Q: The target is a DUF3224 domain-containing protein from Agaricomycetidae, possibly just one domain of it: MATANANVSGTIAIKGIDGKYMKVTSTNGLEFGDQKLTDNAKFTVKKQDNGKVGFVGSNGKYVNMYYINDVKCEGPDGGLSVGILYLAGGKVSFTISGYQGQDGRTAFLSSQAGNASYNGSLAVKDYPDFTCEFTIQNL

The starting design is a 74-residue minibinder: MEIITLEAKTEAEVIRLFKRMVELLKSNGYLVSKKAVNKEGKKFETEEGYIAYIRLIDGLYTVEIPYTPADELN

Computed backbone of the complex, before any changes:
């Protein structure tokens, strides 16, 4: 019996492998801080072409990356165009196409779960690992 | 064309990750190239003909997977 793919549409919460929710901070940052769902962990999915999506945070702003490796929720329009790699067990990874210029290298959003050196901030990795696996909760 | 990079502490683990990622890409509707982008390192070929060249970079076994992203499949 195959597990259905995650439903990345409508209003969602996004959990890292350790069960912490991605949330918008008071400074429009993105972090994985709490295993309890709060209003600032709710995102609206904006469908885009070719299966990609954008996210609008609880602050009404788009998730964006104006500077390399600096993903924030402050965009006035548009935003980061995020690809979805559907994983086993209903999990997903989020990809950024063409991230490193001419060679077209794929980058992955990361919760940095289990990394005590980070303050739980959303990161961008140029390789996938378990911190790049997310569970989607439809709200 | 895009490139996914995989890294692992052992050759066996990076081979497992390579096989898993090829299957994940195929199940997601991407076209995975059977031609290597970089032919440097130790060659590994799956039963289906997908080729990885394994390089040791900064103590990590590294492979690259060239594939066609979804926006190029339409």
């Amino acid at each position: 019996m195959a597990t259905a793919n995650a439903n990345v549409s409508g209003t969602i919460a996004i959990k890292g492998i350790d069960g912490k929710y991605m949330k918008v901070t008071s400074t429009n940052g993105l972090e994985f801080g709490d295993q309890k769902l709060t209003d600032n962990a709710k995102f609206t999915v904006k469908k885009q072409d070719n299966g990609k999506v954008g996210f609008v945070g609880s602050n009404g702003k788009y998730v964006n990356m104006y500077y390399i490796n600096d993903v924030k929720c402050e965009g006035p329009d548009g935003g980061l165009s995020v690809g979805i790699l559907y994983l086993a067990g209903g999990k997903v990874s989020f990809t950024i196409s063409g991230y490193q210029g001419q060679d077209g290298r794929t980058a992955f959003l990361s919760s940095q779960a289990g990394n005590a050196s980070y303050n739980g901030s959303l990161a961008v990795k140029d390789y996938p690992d378990f911190t790049c696996e997310f569970t989607i909760q439809n709200l | 064309m895009e490139i996914i990079t995989l890294e692992a502490k052992t050759e066996a683990e990076v081979i497992r990750l390579f096989k898993r990622m090829v299957e994940l890409l195929k199940s997601n509707g991407y076209l995975v190239s059977k031609k290597a982008v970089n032919k440097e390192g130790k060659k590994f070929e799956t039963e289906e003909g997908y080729i990885a060249y394994i390089r040791l970079i900064d103590g990590l076994y590294t492979v690259e997977i060239p594939y066609t992203p979804a926006d190029e499949l339409n």

How does it sit on the target?

A: All structures and outcomes here are computed rather than measured, with each variant judged by how a prediction rates its interface. The binder's first strand lies along the target, with I3 making backbone hydrogen bonds to target G104 and T106. Binder E2 hydrogen-bonds to target G98 and T106, and binder T5 to target R105. Binder I4, L6 and E7 rest against target T106, F108, P128 and Y127.

On the binder's first helix, M21, L24 and N28 cover target L85, Y86 and L87. Binder Y67 hydrogen-bonds to target T106, while binder R20, E64 and D71 form salt bridges with target E133, R105 and K52, respectively.

Q: What does the binder edit D71→E do?

A: It is predicted to be tolerated, ranking about level with the start, which stays in place. Either acid in this loop lies against target N50 and pairs with target K52, so the extra length seems to add nothing.

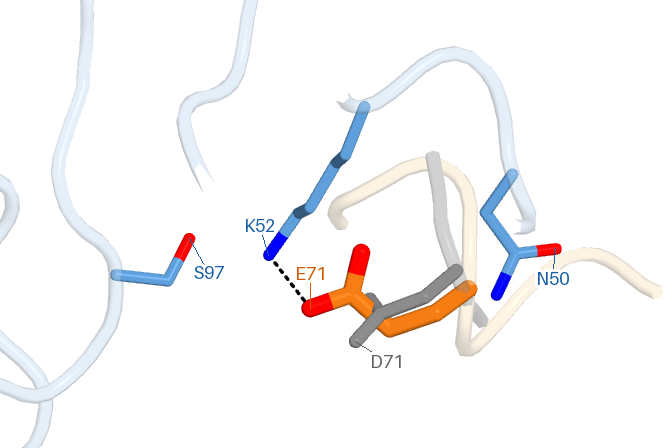
D71→E beside target N50, K52 and S97, with the old side chain gray, the new one orange and target residues blue. Here and below, any dashes link polar atoms that lie close in one sampled model; some don't hold up in repeat predictions, and the text doesn't count them.

Q: What about R20→K, on the first helix?

A: The modelled interaction gets stronger, making this the best design so far. Arginine's salt bridge to target E133 disappears and lysine finds no lasting partner, but binder L24 gains contact with target L85. The helix may settle differently, though the contacts don't establish a cause.

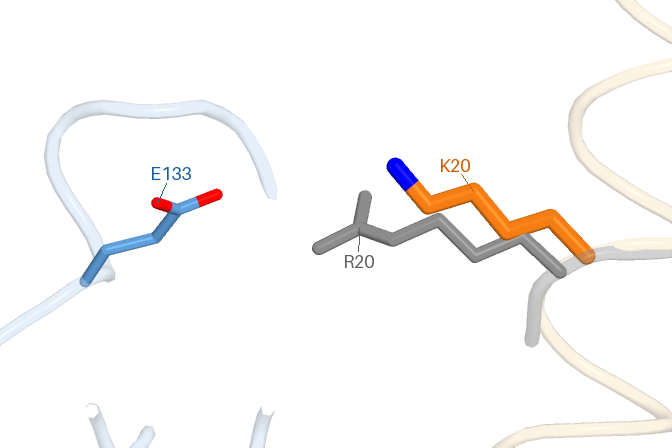
R20→K, shown with target E133.

Q: With K20 carried forward, how does M21→W fare?

A: It ranks about the same and is not kept. Methionine on this helix touches target L85, and tryptophan also reaches target F108 and P128. Binder L24 loses its contact with target L85, however, so the larger ring may trade one hydrophobic contact for others.

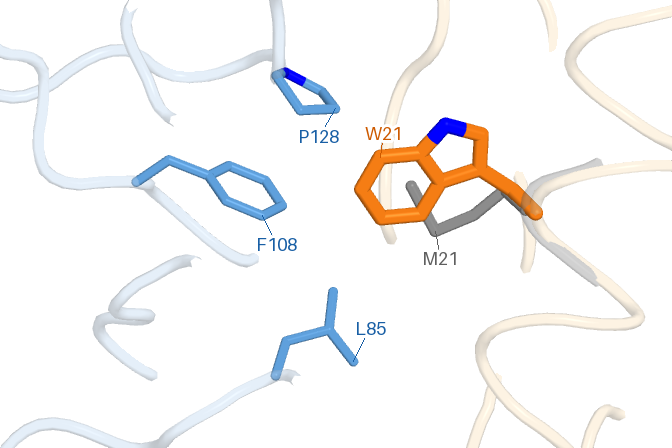
M21→W among target L85, F108 and P128.

Q: And L24→S, a turn further along?

A: That is predicted to be severely damaging, so leucine stays. It sits against target L85 and L87, whereas the serine variant cannot be placed on the target with confidence. A small polar side chain probably leaves that hydrophobic patch poorly covered.

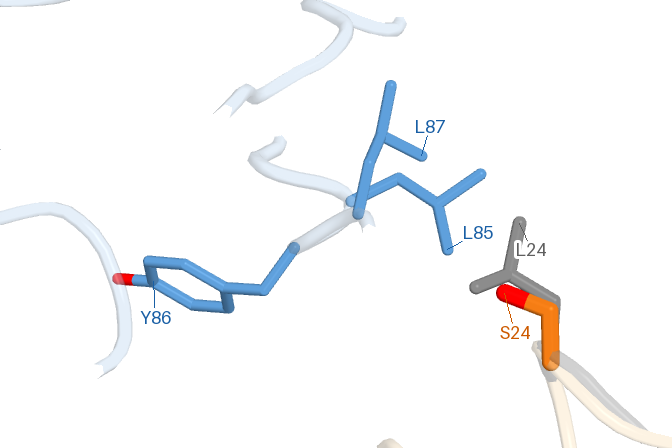
L24→S laid onto the earlier design's pose, with target L85, Y86 and L87.

Q: What happens with E2→K, on the first strand?

A: It ranks far worse and is dropped. Glutamate nestles against target S97 and G104, hydrogen-bonding to the backbone of target G98 and T106 and to the T106 side chain. With lysine, no reliable arrangement emerges. A carboxylate accepts hydrogen bonds and a charged amine cannot, which plausibly explains the loss.

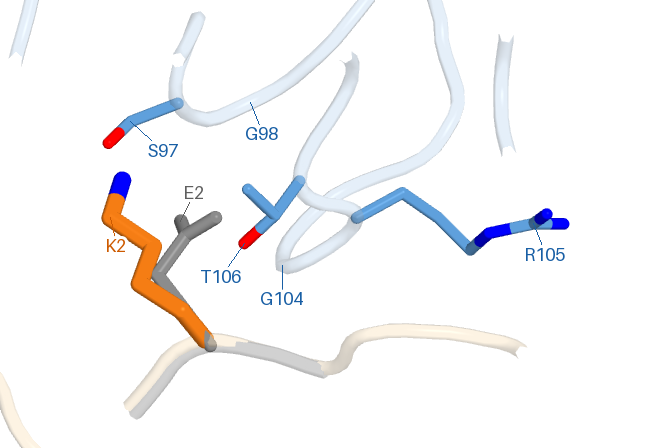
E2→K laid onto the earlier design's pose, with target S97, G98, G104, R105 and T106.

Q: How does L24→Y compare with the best design so far?

A: The modelled interaction gets much weaker, and leucine again stays. Its fit against target L85 and L87 gives way to an uncertain placement of the binder. Tyrosine may be too bulky here, or its hydroxyl may suit the target's leucines poorly.

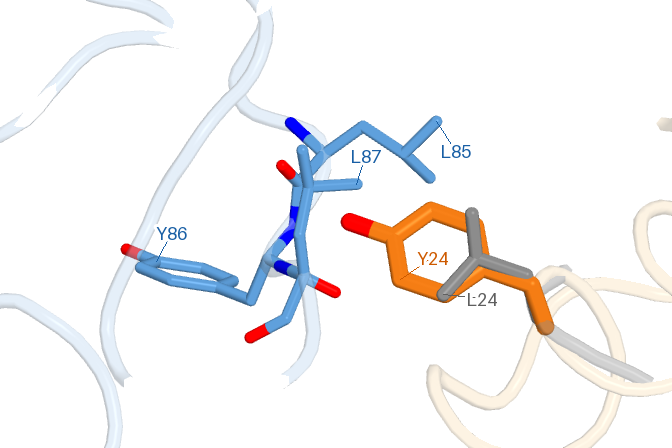
L24→Y laid onto the earlier design's pose, with target L85, Y86 and L87.

Q: What does E7→K do?

A: It is predicted to be advantageous and joins K20 in the best design so far. Both side chains lie against target Y127 from the first strand, so the contacts don't explain the gain. Possibly a positive charge is more comfortable near that aromatic ring and the target's acidic D126.

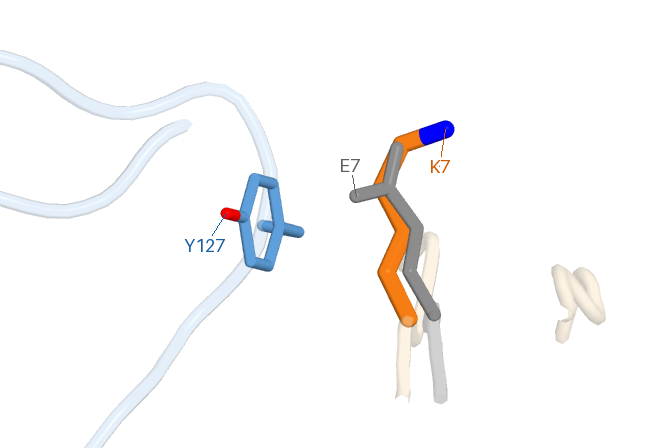
E7→K beside target Y127.

Q: Does D71→E behave differently with both lysines present?

A: The ranking again holds steady, and aspartate is retained. In this design it rests on target N50 without the bridge to target K52, and glutamate only grazes N50. That loop contact appears to matter little.

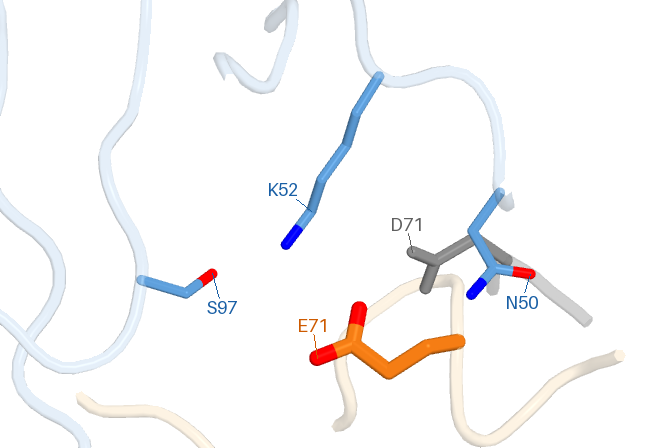
D71→E with target N50, K52 and S97.

Q: What about L24→V together with N28→I?

A: The pair is predicted to be tolerated, with no gain, and is not adopted. Valine still reaches target L85 and L87, suggesting that a smaller aliphatic group suffices. Isoleucine keeps asparagine's contact with target Y86 but loses the hydrogen bond to its backbone and the contact with target L85. Elsewhere, binder T5 picks up target Y127.

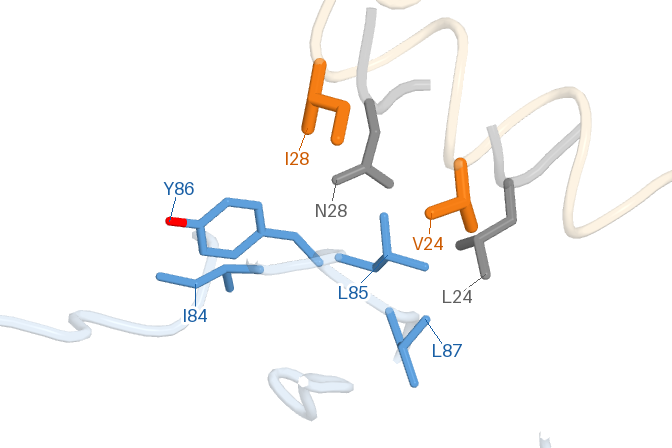
L24→V and N28→I with target I84, L85, Y86 and L87.

Q: And R55→K, on the third strand?

A: The modelled interaction is essentially unchanged, so arginine stays. Neither residue keeps a contact with the target, and the charge is conserved. Binder T5 again meets target Y127, without evident benefit.

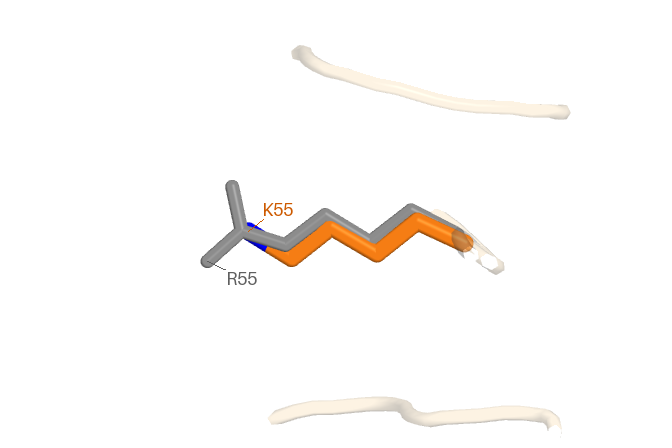
R55→K, with no target residue close enough to draw.

Q: How does N28→Q do?

A: It ranks about level and is set aside. Glutamine preserves asparagine's packing and backbone hydrogen bond with target Y86, presumably because both are amides. Contact with target L85 goes, while binder T5 gains target Y127.

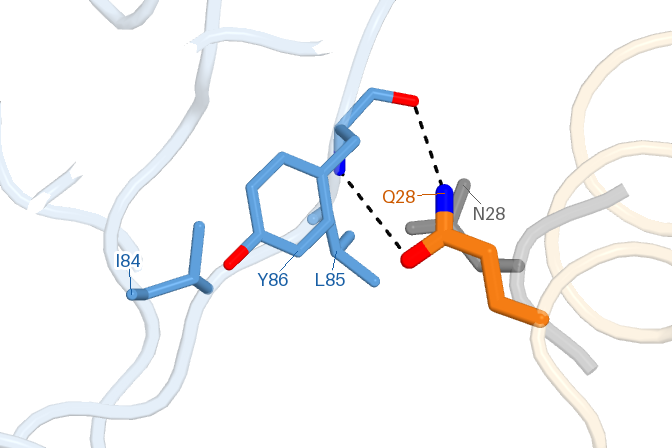
N28→Q near target I84, L85 and Y86.

Q: What comes of E64→Q, on the fourth strand?

A: It is predicted to be tolerated, leaving the best design so far unchanged. Glutamate forms a salt bridge with target R105, which neutral glutamine merely brushes, and binder T5 adds its contact with target Y127. The bridge looks dispensable.

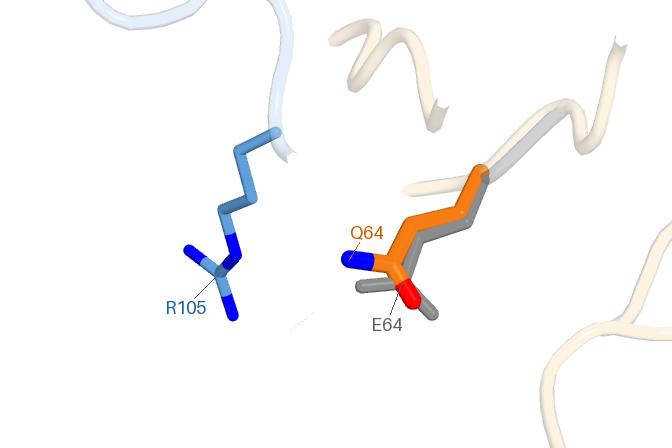
E64→Q beside target R105.

Q: And I57→E?

A: The ranking hardly moves, and the edit is not kept. This third-strand position has no persistent target contact as either isoleucine or glutamate, which is probably why the added charge makes so little difference.

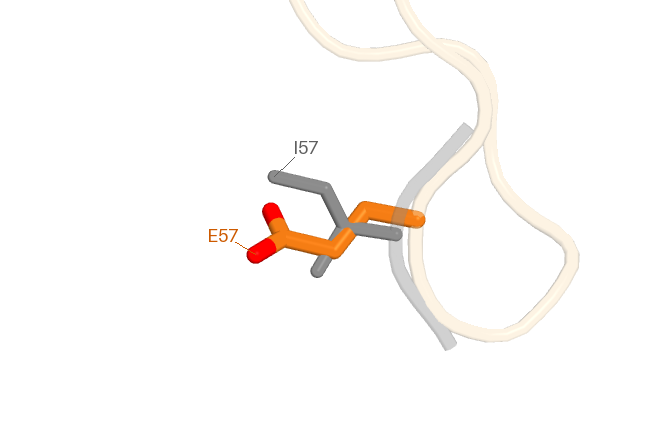
I57→E, with no target residue near enough to show.

Q: What if L24→V is paired with E64→A?

A: The modelled interaction stays about as strong, and neither edit is carried forward. Valine covers target L85 and L87, as leucine does. Alanine gives up the bridge to target R105, and binder I3 also stops packing against that arginine, suggesting that both contacts can be spared.

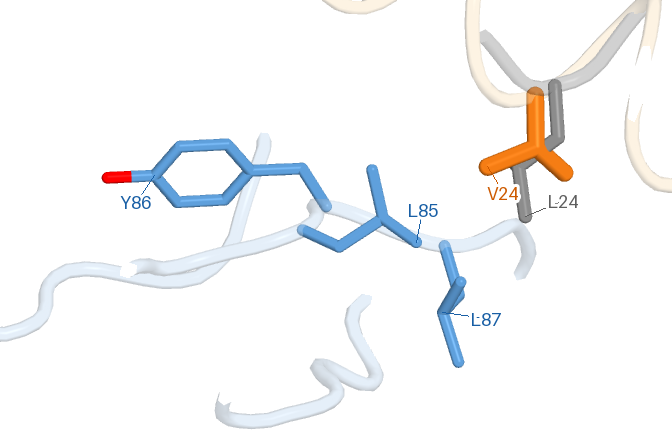
L24→V with target L85, Y86 and L87.

Q: How does the trial of N28→D with E64→D turn out?

A: It ranks worse, so both are discarded. Binder D28 retains the packing and hydrogen bond with target Y86 but loses target L85, and binder D64 still pairs with target R105. Binder T5 gains target Y127, and binder D71 regains its bridge to target K52. These contacts don't account for the decline. A charge beside the hydrophobic patch could be costly, but neither edit is tested alone.

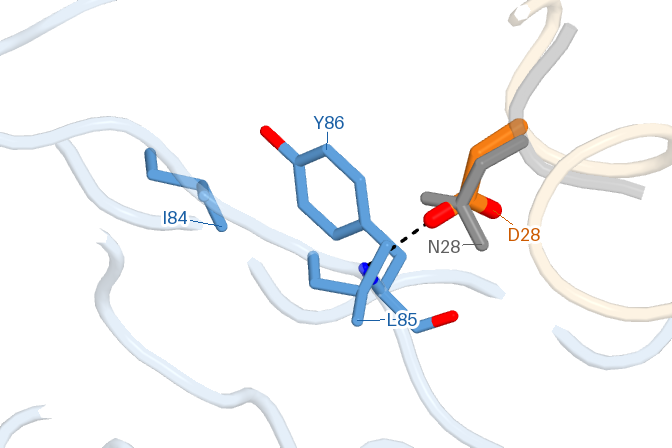
N28→D near target I84, L85 and Y86.

Q: What about E72→K, in the binder's tail?

A: It is predicted to be tolerated but brings no gain, so glutamate remains. A glancing contact with target N50 becomes an equally faint one with target I84, and binder T5 meets target Y127. The position seems too loosely engaged for its charge to count.

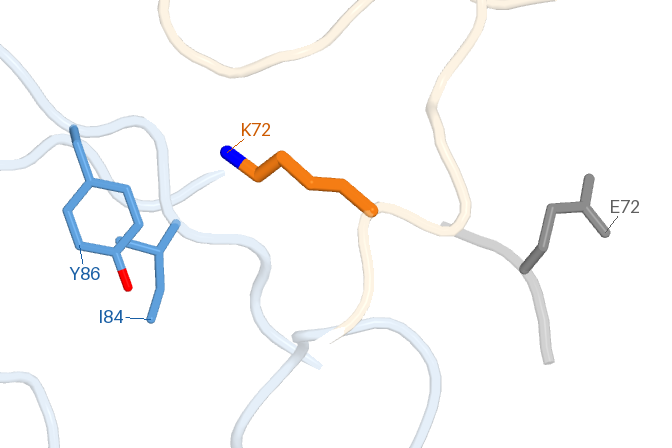
E72→K with target I84 and Y86, the old binder laid onto the new pose.

Q: And Y30→N with V63→A?

A: The modelled interaction gets stronger, and both edits are kept. Binder Y30, in a loop, skims target I84 and L85, whereas asparagine makes no regular contact. Position 63, on the binder's fourth strand, has no settled target contact either way. Smaller side chains might let the binder adjust its fit, but the contacts give no clear reason, and neither edit can be credited alone.

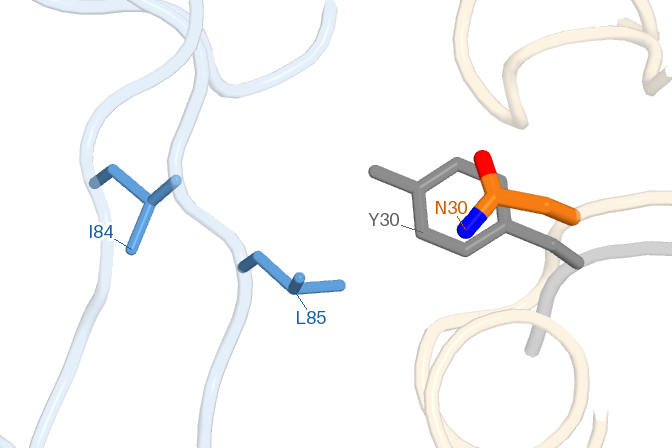
Y30→N near target I84 and L85.

Q: Which design ranks best overall?

A: The one carrying E7→K, R20→K, Y30→N and V63→A, which ranks far better than the start and has a confidently predicted interface: MEIITLKAKTEAEVIRLFKKMVELLKSNGNLVSKKAVNKEGKKFETEEGYIAYIRLIDGLYTAEIPYTPADELN

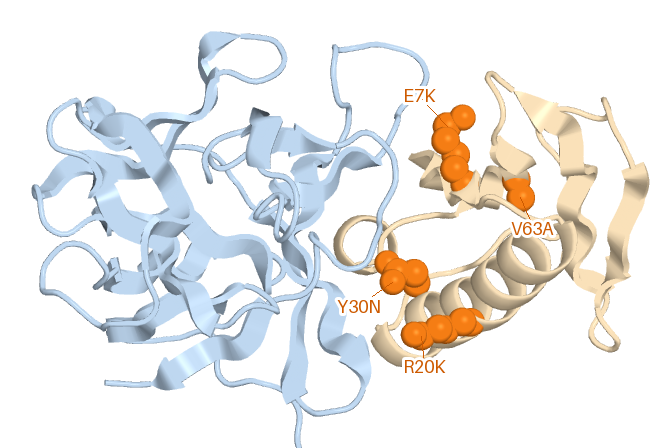
The whole final complex, with the target pale blue, the binder pale orange and side chains that differ from the start as orange spheres.

Q: What does this target want from a binder?

A: The predictions favor a first strand that hydrogen-bonds along target G104 to T106, with glutamate at binder position 2. Binder I4 and L6 supply hydrophobic contacts with target F108 and P128, though no trial varies them. On the helix, binder position 24 is best kept aliphatic against target L85 and L87: leucine, or valine in the pairs tried. Binder position 21 accepts methionine or tryptophan, and position 28 accepts neutral asparagine, glutamine or, alongside V24, isoleucine.

Around that core, the predictions favor lysines at binder positions 7 and 20, and N30 together with A63, while the salt bridges appear to contribute little. They argue against lysine at binder position 2, serine or tyrosine at 24, and aspartates at 28 and 64 together.